The starting design is a helical minibinder of 83 residues, and its first two helices lie against the target, a bacterial TSCPD domain-containing protein.

Target: MSSNGLEPLRLCRTKDFGQFLMVRAANMKITVDKTTQKIVNISGGGCPDVPYLAYEMVGKTLSEAQEPVNIGYTLCAYSLNIAYEEMINVIGGKDVSSCRNHTHKRPATSGGAS

Starting binder: GEDLDDLIDLMYYMMTLMANKIYNKIVAANATTGTTTEATIRAELFAKYEKMWDKFDEKAEKLEKDPSKEALEKIFKEMMKDI

Predicted structure:
């Protein structure tokens, strides 16, 4: 199917560094320590509320942190929320990707559903 | 390859610039109403971001097939007309 997209150019993807996982959604990145589930970094952006999003979330575990859409008001908060949900899914061992179901509609390559 | 990655990164930057304009418009419009709540403002903002995200996702497919600065500039101009 793919001709040669070795690194898929998707708006949302996960990278596993061993001890840390990183999810990128558009221009936002969240990095988590797999053992403690603590958010260790939030970066990216270009939106005014990114420093505030990082201030509120870094240092908290995934279960303790507020959702980014309840903290910020920008596209960066929206995108970070998608990455945050994907991180929860990946850490929880779920096969469902929030990236594929919410933020990134696949281009129709065959007749779609009704 | 690497050229497409650079164009996608530039597209993310353009998305951010557009979203900041949407944010400023909606916040300013809602600053003058007496009944608008934070929840209502967030819902309006995120609905706009979702639509913008979906439109860029459609255009990203075109960019993958025609990875050029001209295609990206056309996408940006088209999207800017709607905000």
């Amino acid at each position: 199917m793919s001709s040669n997209g070795l690194e898929p150019l998707r708006l949302c993807r996960t990278k596993d560094f061993g001890q840390f996982l990183m999810v990128r959604a558009a221009n936002m990145k969240i990095t988590v320590d797999k053992t403690t589930q603590k958010i260790v970094n939030i970066s990216g952006g270009g939106c005014p509320d990114v420093p505030y999003l990082a201030y509120e979330m870094v240092g908290k575990t995934l279960s303790e942190a507020q959702e980014p859409v309840n903290i910020g008001y920008t596209l960066c908060a929206y995108s970070l929320n998608i990455a945050y949900e994907e991180m929860i899914n990946v850490i929880g061992g779920k096969d469902v990707s929030s990236c594929r179901n919410h933020t990134h509609k696949r281009p129709a390559t065959s007749g779609g559903a009704s | 390859g690497e050229d497409l990655d650079d164009l996608i990164d530039l597209m993310y930057y353009m998305m951010t610039l557009m979203a900041n304009k949407i944010y400023n418009k909606i916040v300013a419009a809602n600053a003058t109403t007496g009944t608008t709540t934070e929840a209502t403002i967030r819902a309006e903002l995120f609905a706009k971001y979702e639509k913008m995200w979906d439109k860029f996702d459609e255009k990203a497919e075109k960019l993958e097939k025609d990875p050029s600065k001209e295609a990206l500039e056309k996408i940006f101009k088209e999207m800017m007309k709607d905000i």

The binder's Y23, E38, I41, R42, L45 and F46 gather around Y73 in a target loop. Nearby, its A19, Y49 and M52 meet the target's L75, while its Y12 rests against the target's A26 and N27.

All structures and outcomes here come from computation, not experiment. Each trial mutates the incumbent, the best design so far, and is compared with it.

## Trial 1: D57Y

Problem: The binder's D57, in helix 2, grazes the target's H104 and K105. Is predicted binding up, down or flat after D57Y?

Solution: Flat, so the incumbent stays. The tyrosine hydrogen-bonds to the backbone of target L9, but the binder's E38 loses its bond to target Y73. The gain and loss may cancel.

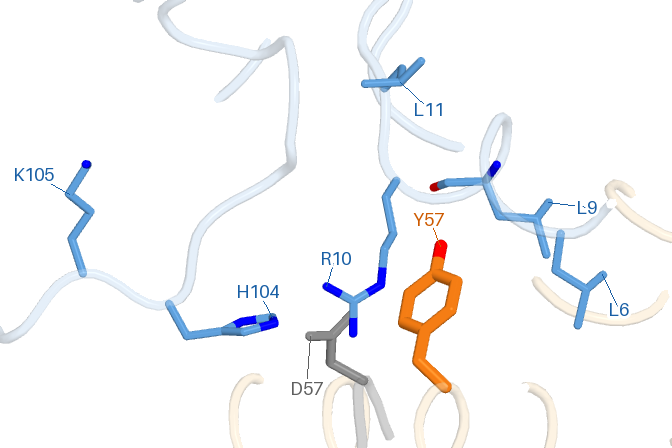
D57Y near target L9, H104 and K105, with the old side chain gray, the new one orange and target residues blue. Only one of the repeated predictions is pictured each time, with dashes for its possible hydrogen bonds; the discussion ignores those that don't recur across predictions.

## Trial 2: F46V/W53Q

Problem: In binder helix 2, F46 lies against target V69, Y73 and Y78, while W53 brushes target L11, L75 and Y78. Is complex formation predicted to be favoured or disfavoured by F46V/W53Q?

Solution: Strongly disfavoured. The variant finds no reliable placement. Removing two aromatic side chains probably costs hydrophobic surface, though this trial cannot apportion the blame.

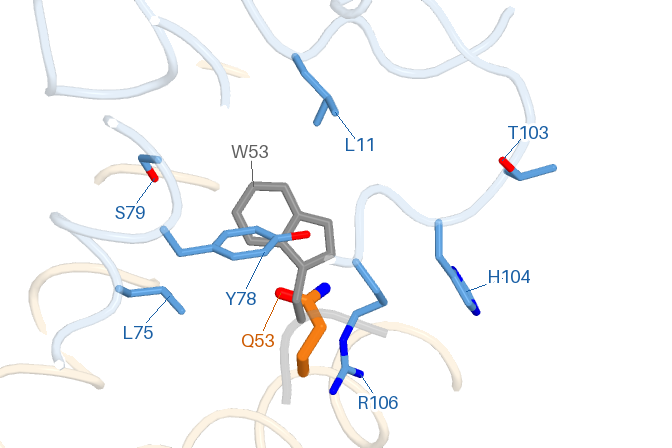
W53Q with target L11, L75 and Y78.

## Trial 3: R42A

Problem: R42, in binder helix 2, hydrogen-bonds to the backbone of target N70, I71 and G72 and leans on N70 and Y73. Is the R42A variant expected to bind worse?

Solution: Yes, far worse, and its position on the target becomes uncertain. Arginine can donate hydrogen bonds to several backbone carbonyls at once, so alanine likely removes an anchor.

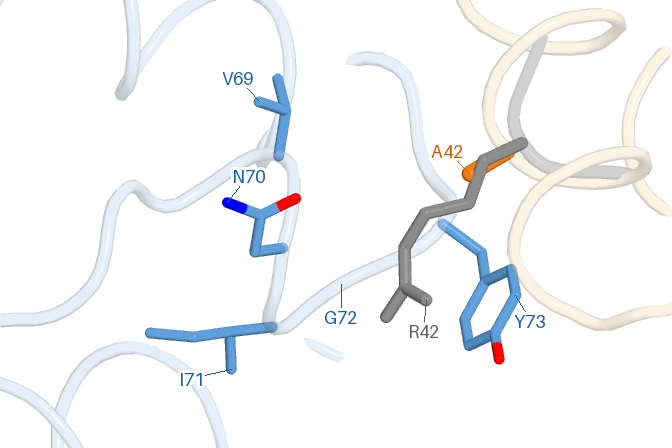
R42A, overlaid on the incumbent's pose, with target V69 through Y73.

## Trial 4: W53K

Problem: The binder's W53 has only light contact with target L11, L75 and Y78. Does W53K send predicted binding up, send it down or leave it flat?

Solution: Sharply down, with no dependable complex. Such faint contacts hardly explain the loss. Perhaps the broad ring shields a hydrophobic patch or supports neighbouring side chains, which neither lysine nor glutamine would do well.

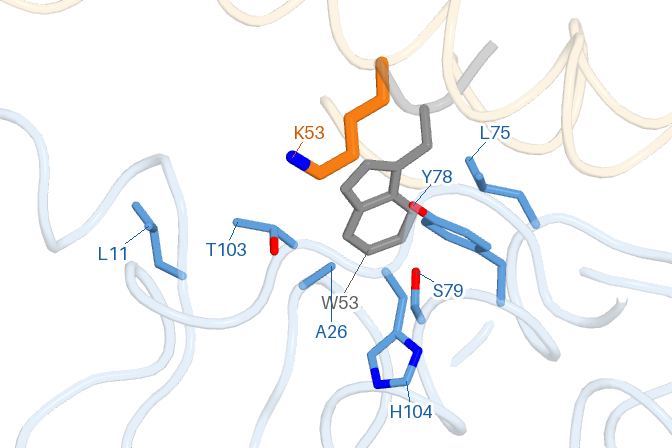
W53K with target L11, L75 and Y78.

## Trial 5: A60L

Problem: A60, further along binder helix 2, has no consistent contact with the target. Does the model favour or disfavour the complex after A60L?

Solution: It favours it, and A60L joins the incumbent. Leucine reaches target L11, plausibly closing a gap that alanine is too short to fill. The binder also shifts, bringing its Y12 against target C76 and S79, with a hydrogen bond to the serine.

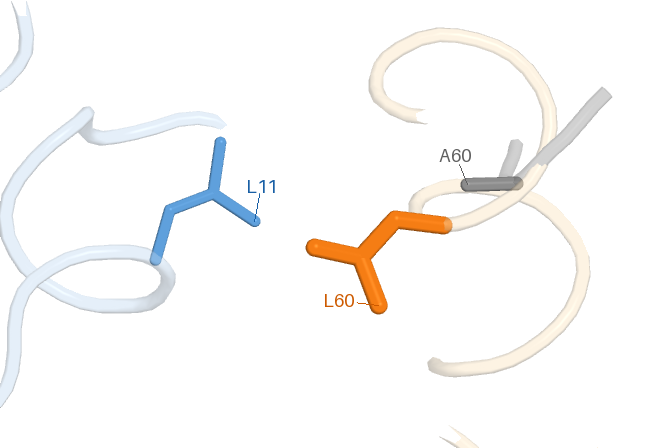
A60L with target L11.

## Trial 6: D57E

Problem: The binder's D57 now skims target L11, N101 and H104. Is D57E predicted to make binding worse?

Solution: No, about the same, and it is not kept. The longer side chain rests against target L11, and binder T16 meets target C47, but these additions apparently count for little.

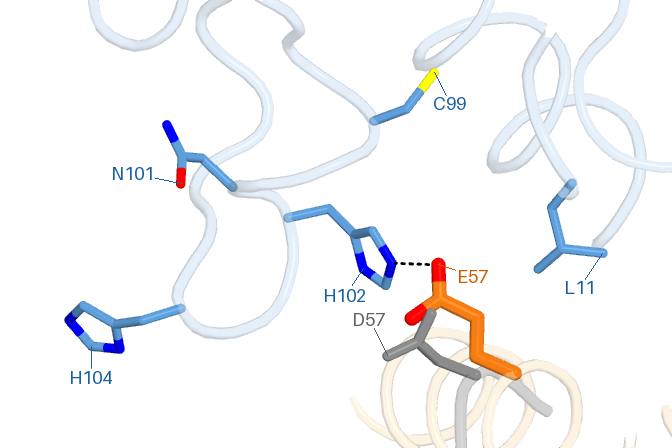
D57E with target L11, N101 and H104.

## Trial 7: Y49L/D57E

Problem: In binder helix 2, Y49 hydrogen-bonds to the backbone of target Y73 and touches T74, L75 and Y78, while D57 is only loosely engaged near target L11. Is computed binding up, down or flat with Y49L/D57E?

Solution: Up, and both mutations are carried forward. L49 keeps target L75 and Y78, and E57 meets target L11 and R100. The binder's T16 gains target C47 and L75, while its D5 and D9 lose salt bridges to target R13 and R24.

Since D57E alone changes little, Y49L probably matters, alone or in combination. A compact hydrophobic side chain may let the helices settle better around target L75.

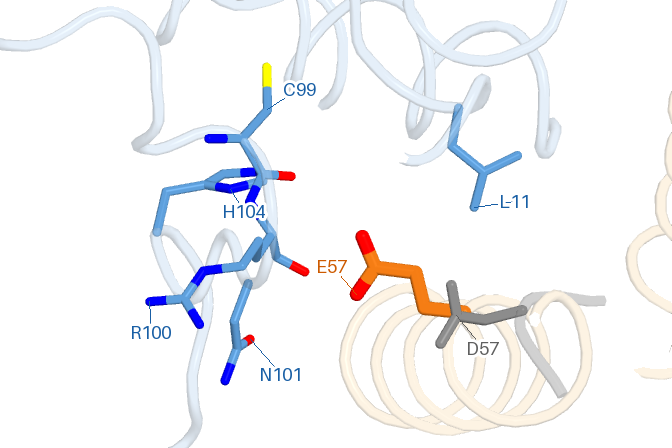
D57E with target L11, R100, N101 and H104.

## Trial 8: L49V

Problem: The binder's L49 sits against target L75 and Y78. Is L49V expected to favour or disfavour complex formation?

Solution: It disfavours it heavily. Valine keeps target Y78 but loses L75, despite a new salt bridge from binder D54 to target R100. Leucine and tyrosine both reach target L75, so valine seems too short, and its branched shape also suits a helix less well.

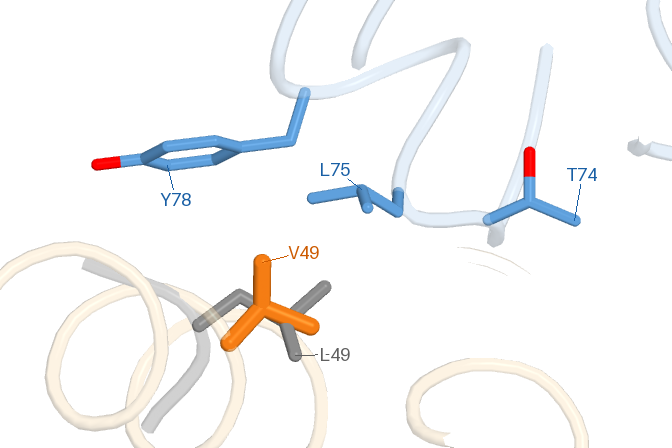
L49V with target T74, L75 and Y78.

## Trial 9: L60N

Problem: The binder's L60 nestles against target L9 and L11. Will the L60N variant bind worse in the model?

Solution: Yes, much worse, with no settled binding mode. Asparagine is near leucine in size but polar, a likely mismatch for the target's leucines. The position appears to reward hydrophobic bulk.

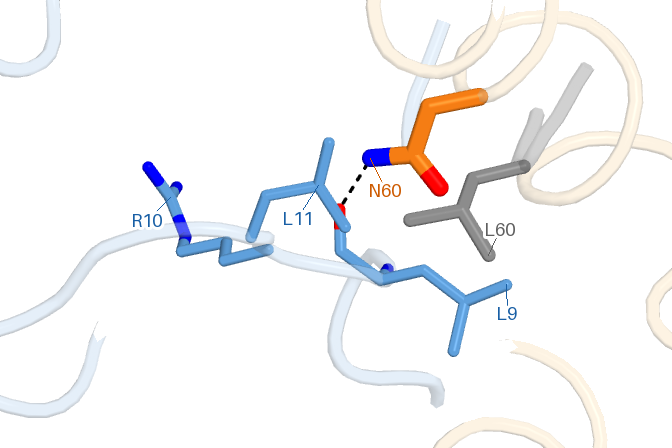
L60N with target L9, R10 and L11.

## Trial 10: Y12L/F46L

Problem: Y12, in binder helix 1, touches target A26, N27 and L75 and hydrogen-bonds to S79. The binder's F46 spans target V69, Y73 and Y78. Up, down or flat: what is predicted for binding after Y12L/F46L?

Solution: Far down. L12 retains only target A26 and N27, and L46 only target V69. The binder's L49 also loses target L75. Leucine lacks both the reach of a ring and tyrosine's hydroxyl, but either mutation could be responsible.

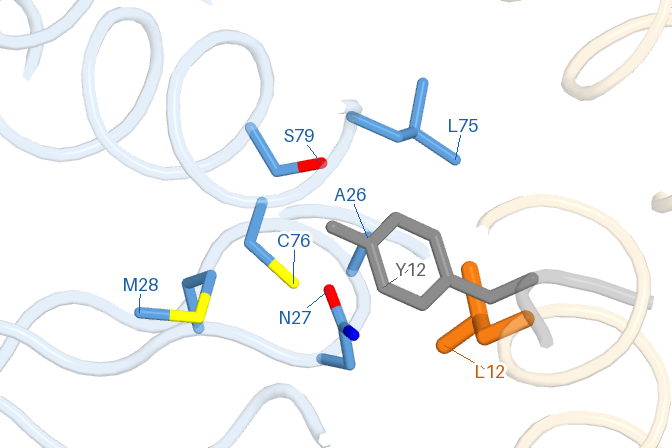
Y12L with target A26, N27, L75 and S79.

## Trial 11: E50M

Problem: E50, in binder helix 2, lies against target Y78 and forms a salt bridge with target R106. Is the modelled complex favoured or disfavoured by E50M?

Solution: Greatly disfavoured, and the binder cannot be placed with confidence. Methionine cannot form the salt bridge and puts a hydrophobic group in a charged neighbourhood, but this trial does not show whether either is the cause.

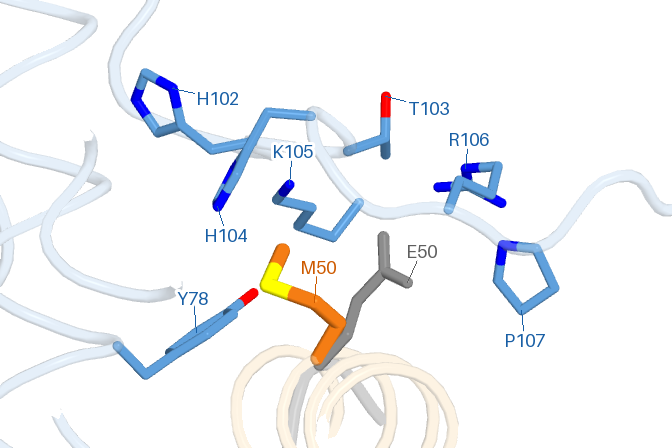
E50M, overlaid on the incumbent's pose, with target Y78 and R106.

## Trial 12: R42I

Problem: The binder's R42 now hydrogen-bonds to the backbone of target V69, N70 and G72, and both bonds to and leans on Y73. Should we expect R42I to bind worse?

Solution: Yes, far worse, with no trustworthy pose. Isoleucine offers more bulk than alanine yet also fails, suggesting that this loop needs arginine's reach and hydrogen bonds.

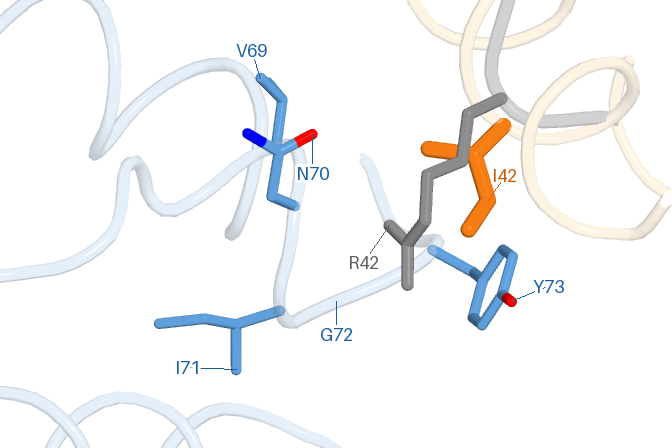
R42I, overlaid on the incumbent's pose, with target V69 through Y73.

## Trial 13: E38V

Problem: E38, in binder helix 2, touches target Y73 and hydrogen-bonds to it. Is predicted binding up, down or flat after E38V?

Solution: Down. Valine makes no lasting target contact, and the binder's R42 loses its hold on target Y73 too. The glutamate may help align arginine and tyrosine.

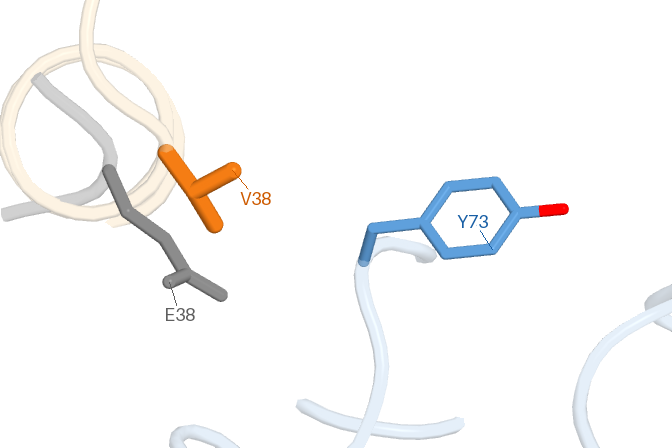
E38V with target Y73.

## Trial 14: F56Y

Problem: F56, in binder helix 2, rests against target L11. Does F56Y favour or disfavour complex formation in the prediction?

Solution: It strongly disfavours it. The tyrosine loses target L11 and the binder shifts. Its Y12 lets go of target L75 and S79, and its L49 of target L75. The added hydroxyl may be hard to accommodate in these hydrophobic surroundings.

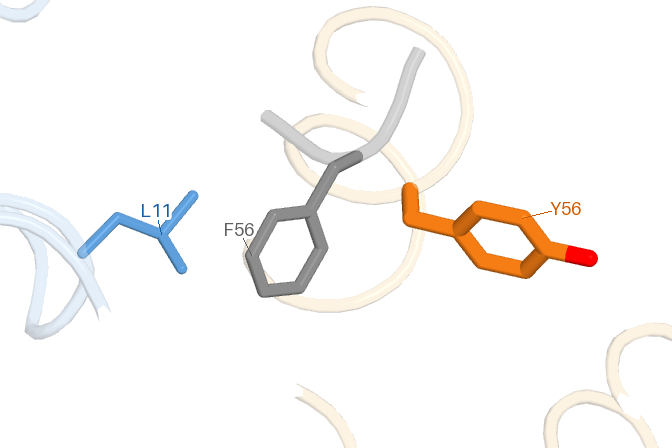
F56Y with target L11.

## Trial 15: F46M

Problem: The binder's F46 bridges target V69, Y73 and Y78. Is the F46M variant predicted to bind worse?

Solution: Yes, worse. Methionine keeps only target V69, and the binder's R42 loses its bond to the backbone of target N70. Like leucine earlier, it misses the target's tyrosines, suggesting that a flat ring fits here best.

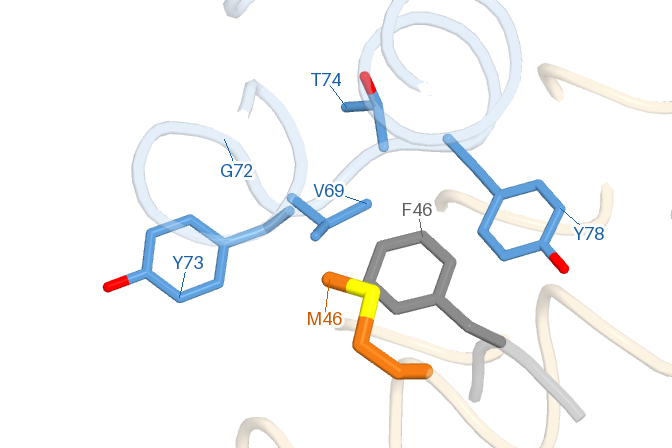
F46M with target V69, Y73 and Y78.

## Trial 16: E50K

Problem: The binder's E50 touches target Y78 and pairs with target R106. Does computed binding go up, go down or stay flat with E50K?

Solution: Up, and E50K enters the incumbent. Lysine keeps target Y78 without the salt bridge. Binder Y12 gains target G45 and C76, while binder M52 leaves target L75.

The salt bridge is therefore dispensable, and its loss alone cannot explain E50M. The position may prefer a charged, water-friendly tip, though the contacts do not show why lysine beats glutamate.

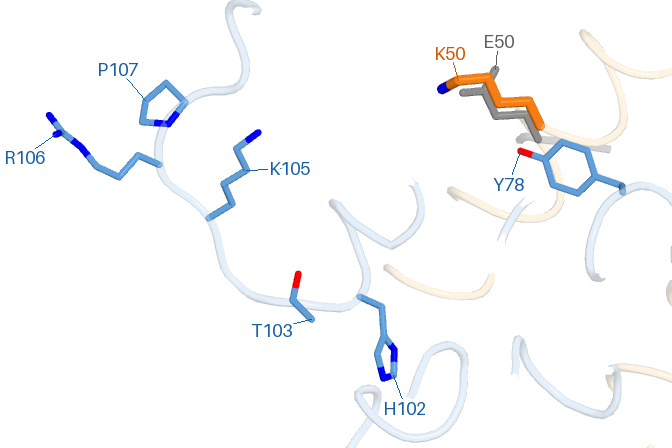
E50K with target Y78 and R106.

## Trial 17: L49Y/E73K

Problem: The binder's L49 touches target L75 and Y78, while its E73, in helix 3, has no regular target contact. Is complex formation predicted to be favoured or disfavoured by L49Y/E73K?

Solution: Disfavoured, so the incumbent stands. Y49 regains target T74 and the bond to the backbone of target Y73, but binder T16 loses target L75. Binder K73 stays clear of the target. This fits a preference for leucine at binder position 49, although an indirect effect of E73K cannot be excluded.

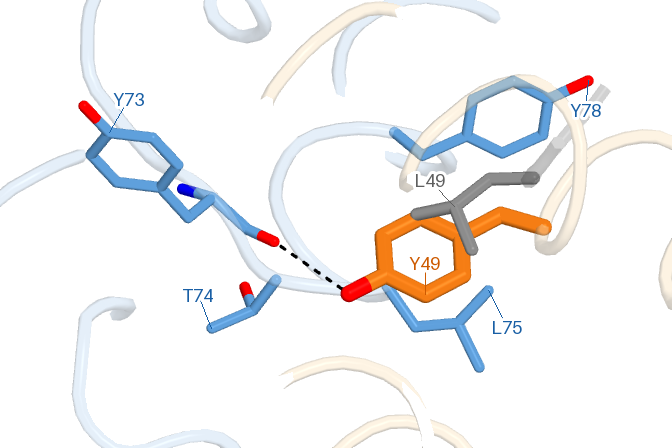
L49Y with target Y73, T74, L75 and Y78.

## What this target wants

The best design carries Y49L/E50K/D57E/A60L. It is predicted to bind far better than the start, with a confidently modelled interface.

Final binder: GEDLDDLIDLMYYMMTLMANKIYNKIVAANATTGTTTEATIRAELFAKLKKMWDKFEEKLEKLEKDPSKEALEKIFKEMMKDI

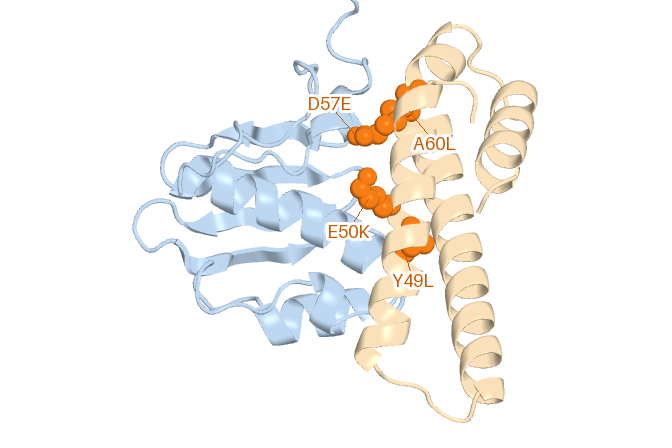
The final complex, with the target pale blue, the binder pale orange and the side chains that differ from the start as orange spheres.

At the target's Y73 loop, the predictions favour arginine at binder position 42 to bond with the backbone, glutamate at 38 to hold the tyrosine, and phenylalanine at 46 to span target V69, Y73 and Y78.

Around target L75 and Y78, they favour leucine at binder position 49 and lysine at 50. The binder's Y12 adds a hydrogen bond to target S79, though it is never tested alone.

Near target L11, they favour hydrophobic side chains at binder positions 53, 56 and 60: tryptophan, phenylalanine and leucine. The binder's W53, only lightly engaged at first, ends up against target L11, A25, A26, Y78, S79 and I82. Binder position 57 appears tolerant.

The predictions argue against adding polar groups to this hydrophobic patch, shortening the binder's L49, or putting nonpolar side chains at its positions 38, 42 and 50. They also give little reason to guard salt bridges, since several disappear as the modelled design improves.